# Fitting an antibody to a DUF3291 surface

How does an antibody grip a surface that mixes small alanines, polar side chains and charges of both signs? Alanines offer little to hold, while polar and charged groups need suitable partners to repay the loss of their water. That is the problem at this site on a DUF3291 domain-containing protein from unclassified Acidobacteriota.

Target: MTHISATRLHVRSKLYFLQFQIYVLRCWLQLKRSKGFRGGILGGDAQGGAWTITLWDSDADMRAFRNSGAHRGAMPHLLNWCDEASYAHWTAEAPAIPSMEEAHQRVSTSGKISKVNHPSAAQAAGRTVSEGLPRVGLTLKPRA

Starting antibody Fv: VH: QVQLQESGAEVMKPGASVKISCKATGYDYKKDVAEWVKQRPGHGLEWIGEIYSANGETYYNEKFKGKATFTADTSSNTAYMQLSSLTSEDSAVYYCARTLKKKTYWGQGTTLTVSS VL: DIELTQSPATLSVTPGDSVSLSCRASQSIYYLLHWYQQKSHESPRLLIKYANALESGIPSRFSGSGSGTDFTLSINSVETEDFGMYFCQQSRKRPRTFGGGTKLEIK

Backbone model:
């Protein structure tokens, strides 16, 4: 059984964009070496939302990644940098990367809002996604 | 228990303005989205636009820009739509719909009749 | 604007019949299509959200299918309470738009 996580983050100001991109890179390097990581996608939507889709052997492996290293270090900063944050988790029988349509649908229909310090009006109302599907930007593979 | 109550039916003369209210009770809707829909026989349902209660941000269907104006009063959980320069084409039932955290509730509708 | 074309305009059926109502979008709306029922002198009632997700409290005889531009609302074994108007509505783009409706009436 494969555990899938999809997240969408929107940076509230271009003043934070470089810092956000640096943490994305650091999290990507951490992800490639994480136990139980089986692949993923980085992508973006037309409203500037950053999408991350990751596949895991277990929920525990996914949470261990989230709570350590660069990802753990970024979490307090994301509260200030982002005005939108949402996610969805689900399972599938096969370890196949979902389409961007499925990821968008999962976040939009059953996704949850993550706290941010300066929510947009859409986030405050509980909207979890933007219009339009995200595009794939980079496919992520685990190390060797 | 969530309830949406729209203001009562209105009979207006051409050229007047009217303000329709949509009050939410039973839940704190200070951060919701209020949407407005027009229904005329033979013309179906038309989305007029929406307002975000948290900051007053609005989006209007271009067809209704200059006709409809949205406001929200978070202290009373009431959203408003003002229709200006009324004509017979504005005679319709007007619905509000309010959404918070993917739950949407509809008002009972406000019938507006514009006649001389 | 995204146009939604519903067909047929009127469906005359006997209780117990199974029916399908069509909604076609002028451009892809992915899964972002919702179905409403409206009875005379009532506000719209959400039946199906996101093409195929049954809203809480709606009988299981209602189902939705489709994606992209072609969508279907199905009613298995129509009951007397099901007669009325049915509208599809898209939420992909502003302005949100509705189909012209299908009237389900007793034969």
């Amino acid at each position: 059984m494969t555990h899938i996580s999809a997240t969408r983050l929107h940076v509230r100001s271009k003043l934070y964009f470089l810092q956000f991109q640096i943490y994305v890179l650091r999290c990507w390097l951490q992800l490639k070496r994480s136990k139980g990581f089986r692949g993923g996608i980085l992508g973006g939507d037309a409203q500037g939302g950053a999408w991350t889709i990751t596949l895991w052997d277990s929920d525990a492996d996914m949470r261990a990644f989230r709570n350590s290293g660069a990802h753990r270090g970024a979490m307090p900063h994301l509260l200030n940098w982002c005005d939108e944050a949402s996610y969805a988790h689900w399972t599938a029988e096969a370890p196949a990367i979902p389409s961007m349509e499925e990821a968008h649908q999962r976040v939009s229909t059953s996704g949850k809002i993550s706290k941010v310090n300066h929510p947009s009006a859409a986030q405050a109302a509980g909207r979890t996604v933007s219009e339009g599907l995200p595009r794939v930007g980079l496919t992520l593979k685990p190390r060797a | 228990q969530v309830q949406l109550q729209e203001s009562g039916a209105e009979v207006m003369k051409p050229g007047a303005s009217v303000k329709i209210s949509c009050k939410a009770t039973g839940y704190d809707y200070k951060k919701d989205v209020a949407e407005w829909v027009k229904q005329r026989p033979g013309h179906g349902l038309e989305w007029i636009g929406e307002i975000y209660s948290a900051n007053g941000e609005t989006y209007y269907n271009e067809k209704f820009k200059g006709k409809a104006t949205f406001t929200a009063d978070t202290s009373s959980n009431t959203a408003y739509m003002q229709l200006s320069s009324l004509t017979s084409e504005d005679s319709a039932v007007y619905y509000c719909a309010r959404t918070l955290k993917k739950k949407t509730y509809w008002g009972q509708g406000t019938t507006l009749t514009v006649s001389s | 604007d995204i146009e939604l074309t519903q067909s047929p305009a009127t469906l005359s059926v006997t209780p117990g019949d199974s029916v399908s109502l069509s909604c076609r979008a002028s451009q892809s709306i992915y899964y972002l299509l919702h179905w409403y029922q409206q009875k005379s002198h009532e506000s719209p009632r959400l039946l199906i959200k996101y093409a195929n997700a049954l809203e809480s409290g709606i009988p299981s005889r209602f189902s939705g299918s489709g994606s992209g531009t072609d969508f279907t609302l199905s009613i298995n074994s129509v009951e007397t309470e099901d007669f009325g108007m049915y509208f599809c509505q898209q939420s992909r783009k502003r302005p949100r738009t509705f189909g012209g409706g299908t009237k389900l009436e007793i034969k």

All structures and binding effects here are computational estimates that experiments would have to confirm. Numbering runs sequentially along each chain, without an antibody numbering scheme. Each mutant is compared with the parent, the best design so far.

At the start, the heavy chain covers the target's helical A121, A122, A124 and A125 and reaches the loop residue R127. The light chain meets target H104, Q105 and S108 on another helix, along with E131 and L133 in the loop.

## 1. Heavy-chain K102L and light-chain R92Q

This pair is predicted to destabilize the complex. Heavy-chain K102, in CDR-H3, hydrogen-bonds to target T128 and the backbone of S108. Leucine has no side-chain donor and finds no lasting contact. Light-chain position 92 only grazes the target before and after, so the lysine is the likelier loss.

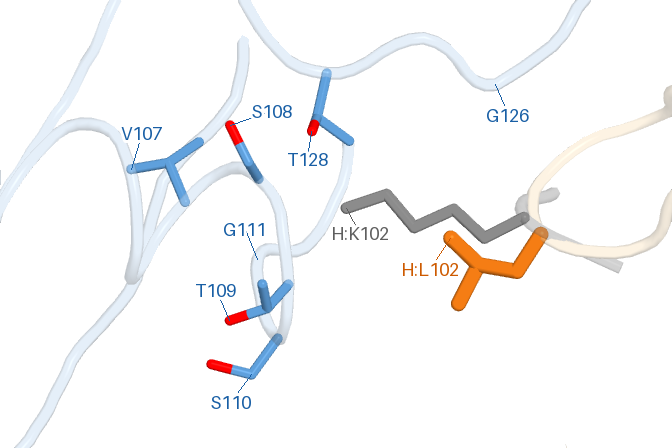
Heavy-chain K102L near target S108 and T128, with the old side chain in gray, the new one in orange and target residues in blue. The close-ups each come from a single predicted structure, whose polar contacts are dashed; the text goes by what most predictions agree on, which may be fewer bonds.

## 2. Heavy-chain N55K and L100I

Predicted binding is much weaker. Heavy-chain K55 gains contact with target A121, but I100 loses the leucine's hold on A125. Nearby, heavy-chain K101 loses its backbone hydrogen bond to A125 and K102 its bond to T128, despite new polar contacts elsewhere. Isoleucine branches closer to the backbone than leucine, which may unsettle CDR-H3.

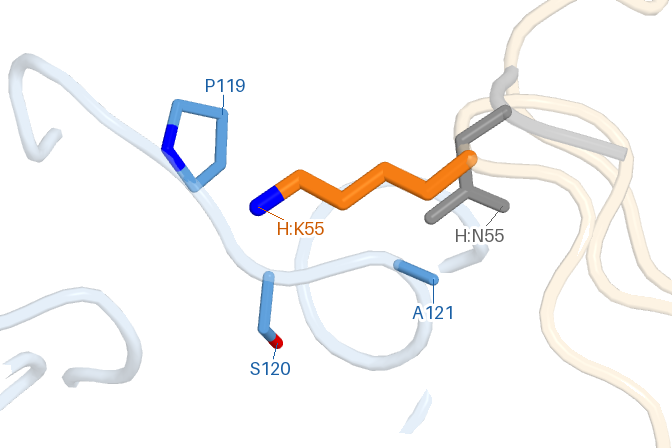
Heavy-chain N55K beside target P119, S120 and A121.

## 3. Heavy-chain Y52F and T99E

The model rates this mutant more likely to bind, and it becomes the parent. Heavy-chain F52 gives up the tyrosine's hydrogen bond to target R127 and its contact with A125, but rests against A121, A122 and R127. Where T99 had no steady partner, E99 forms a salt bridge to R127, and heavy-chain E35 joins in.

With heavy-chain E50 already there, the arginine now has an acidic pocket. That plausibly makes the tyrosine hydroxyl dispensable, though neither mutation is tested alone.

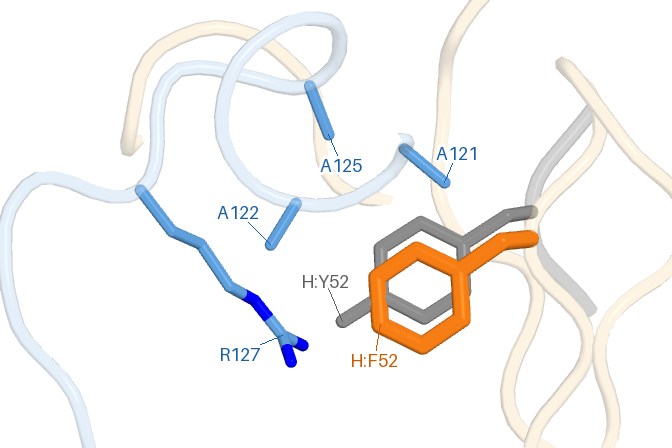
Heavy-chain Y52F with target A121, A122, A125 and R127.

## 4. Heavy-chain L100D and light-chain N52D

These mutations are predicted to diminish binding. Heavy-chain D100 only brushes target A125, whose methyl group suits leucine and offers nothing to a carboxylate. Light-chain D52 also loses the asparagine's hydrogen bond to target Q105. Either loss could contribute.

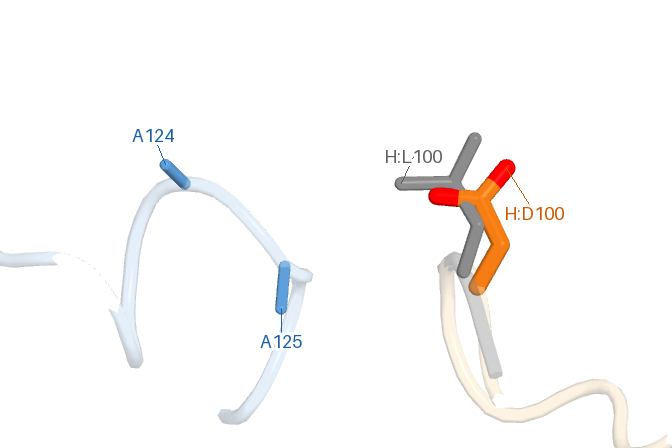
Heavy-chain L100D next to target A124 and A125.

## 5. Light-chain Y30D and A53G

Predicted binding is essentially unchanged, so the parent stays. Light-chain D30 touches target L133 as the tyrosine did, and position 53 has no steady contact in either form. The aromatic ring at position 30 appears to be optional.

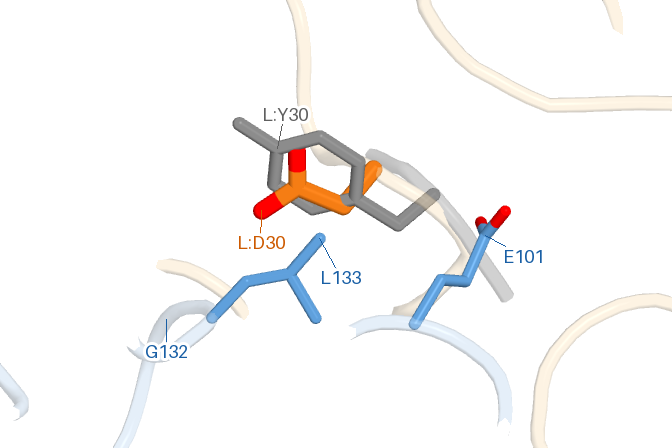
Light-chain Y30D near target E101, G132 and L133.

## 6. Heavy-chain V33F and light-chain Y30R

This mutant is predicted to bind far worse. Heavy-chain V33 lies against target R127, and the larger phenylalanine reaches A121 and A125 too. Meanwhile, heavy-chain F52 loses A122 and R127 and shifts toward A124, suggesting that the rings compete for space. Light-chain R30 keeps the contact with target L133, though its charge may also carry a cost.

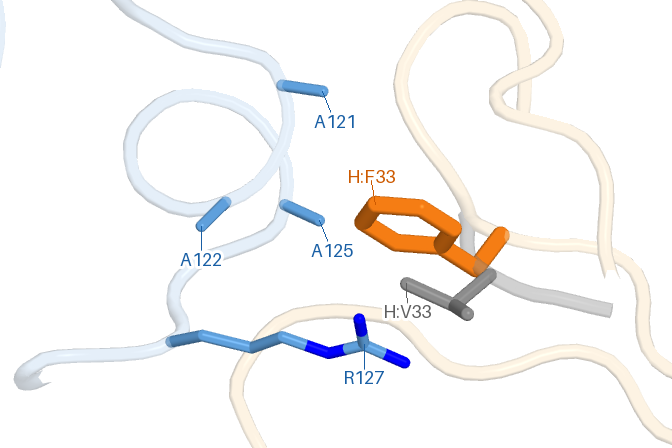
Heavy-chain V33F among target A121, A122, A125 and R127.

## 7. Heavy-chain D32S and light-chain Y30S

The two serines are predicted to stabilize the complex, and both are carried forward. Light-chain S30 trades contact with target L133 for a hydrogen bond to E101, a natural partner for a hydroxyl. Heavy-chain D32 only skimmed target A125, and S32 has no steady contact. Heavy-chain K102 also gains a bond to the target's V107 backbone. The credit cannot be divided between the serines.

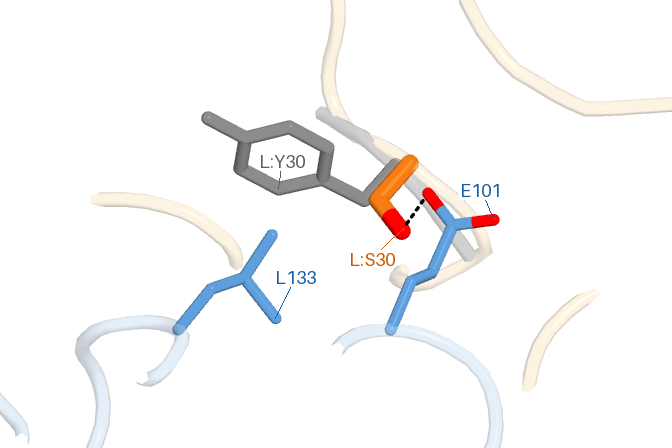
Light-chain Y30S with target E101 and L133.

## 8. Light-chain S30Y and R92L

By the model, binding is about as likely as before, and neither mutation is kept. Light-chain Y30 touches target E101 and L133 but lacks the serine's hydrogen bond. Light-chain L92 leaves the arginine's contact with target L133 for G132, where it adds a backbone hydrogen bond. A loss and a gain may be cancelling.

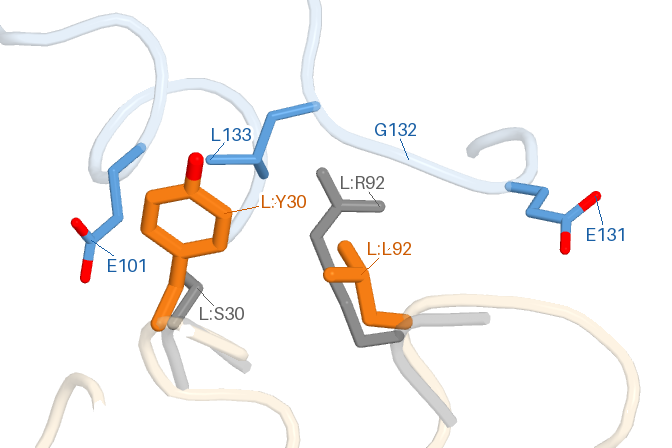
Light-chain S30Y and R92L alongside target E101, E131, G132 and L133.

## 9. Light-chain S30N and Y50L

Here predicted binding is weaker. Light-chain N30 touches target L133 instead of bonding to E101, while L50 keeps the tyrosine's contacts with S108 and T109. Light-chain R94 also loses its salt bridge to target E131. The lost polar contacts offer a possible explanation.

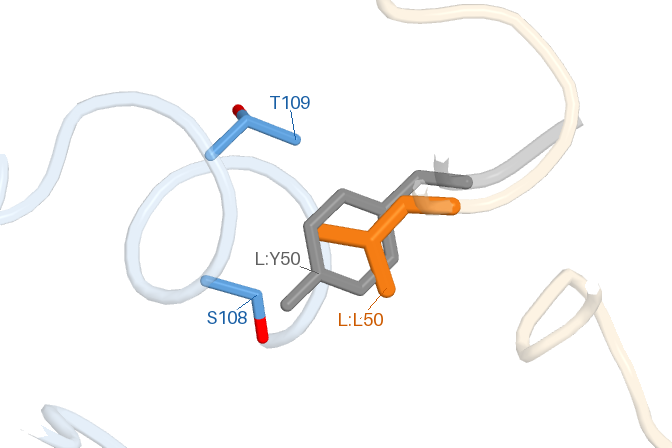
Light-chain Y50L against target S108 and T109.

## 10. Heavy-chain K102L and light-chain Y31L

The pair is predicted to destabilize the complex severely. Heavy-chain L102 again cannot replace the lysine's hydrogen bonds, here to target V107, S108 and T128. Light-chain Y31 lies along target E101, H104 and Q105 and hydrogen-bonds to H104, Q105 and S108, while L31 retains only contact with E101. Both leucines put hydrocarbon where polar groups had partners, which probably explains the drop.

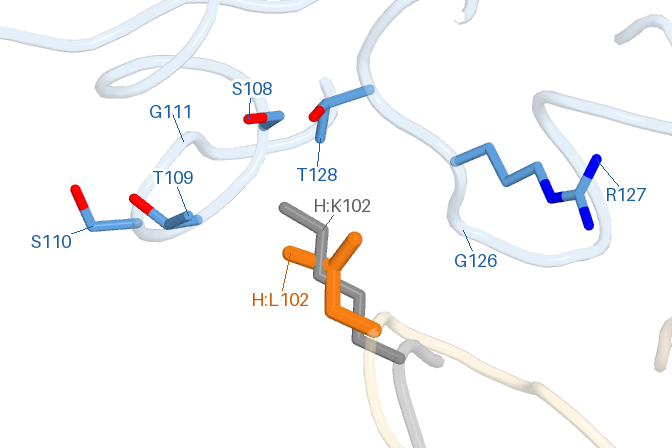
Heavy-chain K102L near target S108, T109, G111 and T128.

## 11. Light-chain Y50P and S91N

The model sees little change in binding, and the parent stands. Light-chain P50 only grazes the target, giving up the tyrosine's fit against S108 and T109. N91 loses a marginal contact with target E131, and light-chain Y31 drops its bond to S108. The tolerance of proline suggests that losing this ring was not the main problem in mutant 9.

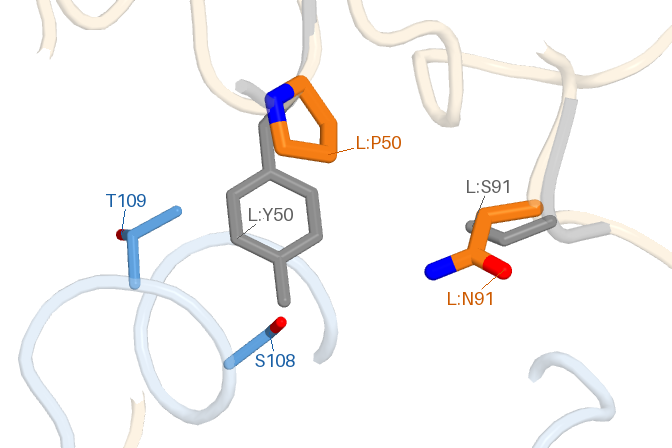
Light-chain Y50P and S91N, with target S108 and T109.

## 12. Heavy-chain E50Q and light-chain Y31E

Predicted binding is far weaker. The model cannot place this mutant reliably, so its contacts are unknown. Chemically, heavy-chain Q50 removes a charge that paired with target R127. Light-chain E31 replaces a well-connected tyrosine with an acid that could be repelled by target E101.

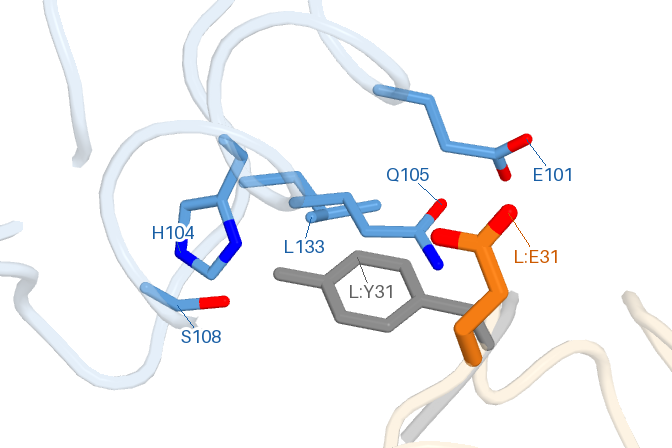
Light-chain Y31E, laid onto the parent's pose, near target E101, H104, Q105 and S108.

## 13. Light-chain L32Q and R92L

Together these are predicted to boost binding, giving a new parent. Light-chain L32 hardly reached target E131, whereas Q32 rests on H104 and hydrogen-bonds to S108. Light-chain L92 covers target G132 and L133 and again makes a backbone bond to G132, which light-chain K93 now touches too.

These gains seem to outweigh the lost bonds from light-chain S30 to target E101 and from heavy-chain K102 to V107. R92L was also part of a neutral pair in mutant 8, so its own contribution remains uncertain.

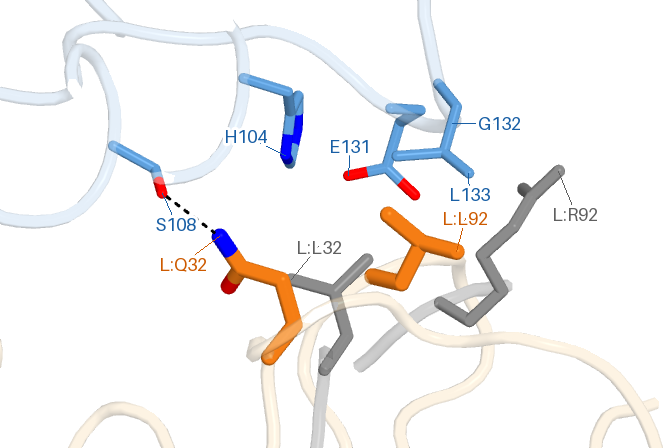
Light-chain R92L and L32Q with target H104, S108, E131, G132 and L133.

## 14. Heavy-chain N55F and E99Y

The mutant is much less likely to bind, by the model. Heavy-chain F55 adds contact with target S120 and A121. Y99 still touches R127 but cannot form the glutamate's salt bridge. Lost charge pairing is a plausible cause, although both larger residues tried at position 55 occur in strongly unfavorable pairs.

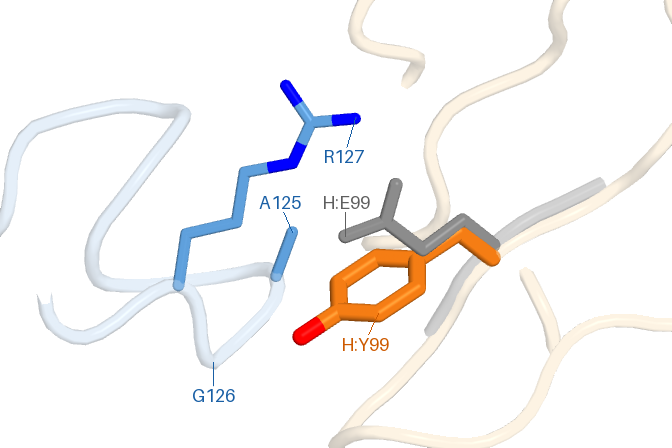
Heavy-chain E99Y beside target A125, G126 and R127.

## 15. Light-chain Y31S and Q32N

Predicted binding holds roughly steady, and the parent is retained. In this parent, light-chain Y31 has only target Q105 as a steady partner. Serine keeps that contact and adds a hydrogen bond. The shorter N32 loses the bond to target S108 and only brushes H104, so the changes may offset each other.

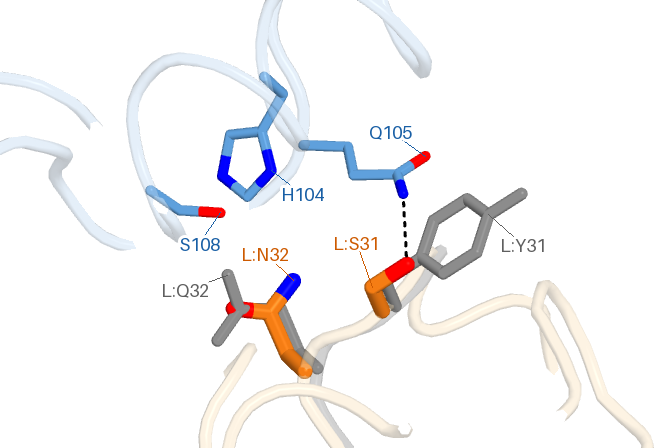
Light-chain Q32N and Y31S facing target H104, Q105 and S108.

## 16. Heavy-chain K102R and light-chain Q32S

This mutant is predicted to bind about as well as the parent and is not adopted. Heavy-chain R102 exchanges the lysine's bonds to target S108 and T128 for bonds to the T109 and G111 backbone. Unlike leucine, it remains a positively charged donor, which may be why it is tolerated. Light-chain S32 loses the bond to target S108, and light-chain R96 its salt bridge to E131, without an evident net penalty.

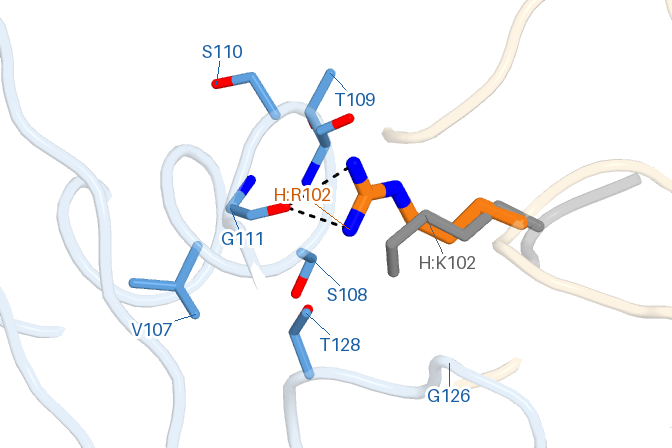
Heavy-chain K102R near target S108, T109, S110, G111 and T128.

## The resulting design

Mutant 13 is the best overall, with a confidently modelled interface and far stronger predicted binding than the start. It carries heavy-chain D32S, Y52F and T99E and light-chain Y30S, L32Q and R92L.

Final antibody Fv: VH: QVQLQESGAEVMKPGASVKISCKATGYDYKKSVAEWVKQRPGHGLEWIGEIFSANGETYYNEKFKGKATFTADTSSNTAYMQLSSLTSEDSAVYYCARELKKKTYWGQGTTLTVSS VL: DIELTQSPATLSVTPGDSVSLSCRASQSISYQLHWYQQKSHESPRLLIKYANALESGIPSRFSGSGSGTDFTLSINSVETEDFGMYFCQQSLKRPRTFGGGTKLEIK

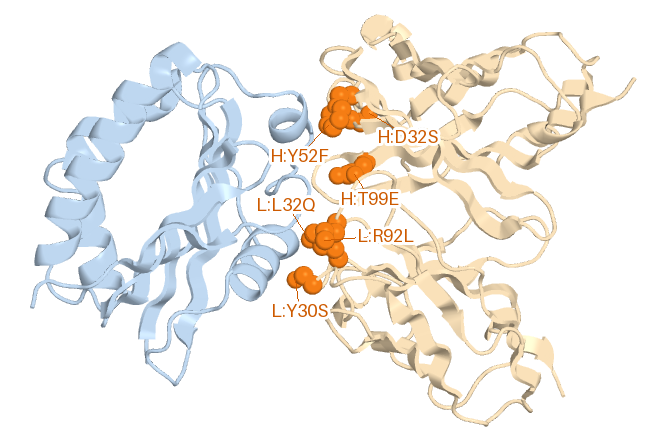
The final complex, with the target in pale blue, the antibody in pale orange and side chains that differ from the start as orange spheres.

## What this target wants

The predictions favor acids around target R127, supplied by heavy-chain E35, E50 and E99, with compact V33 and aromatic F52 alongside. The target's alanine patch suits the nonpolar heavy-chain F52 and L100. Heavy-chain position 102 favors a positively charged donor, lysine or arginine, that can reach the target backbone around S108 to G111.

On the light chain, the favored design places a small S30 by target E101, hydrogen-bonding side chains at 31 and 32 along the polar helix, and L92 against G132 and L133. Light-chain R94 and R96 pair with target E131. Positions 30, 32 and 50 allow some variety, and serine can stand in for Y31 in the final background.

Because every mutant changes two residues, the warnings are inferences. The predictions discourage neutralizing the acids around target R127, adding bulk at heavy-chain 33 or 55, replacing heavy-chain L100 with isoleucine or aspartate, and putting leucine at heavy-chain 102 or leucine or glutamate at light-chain 31.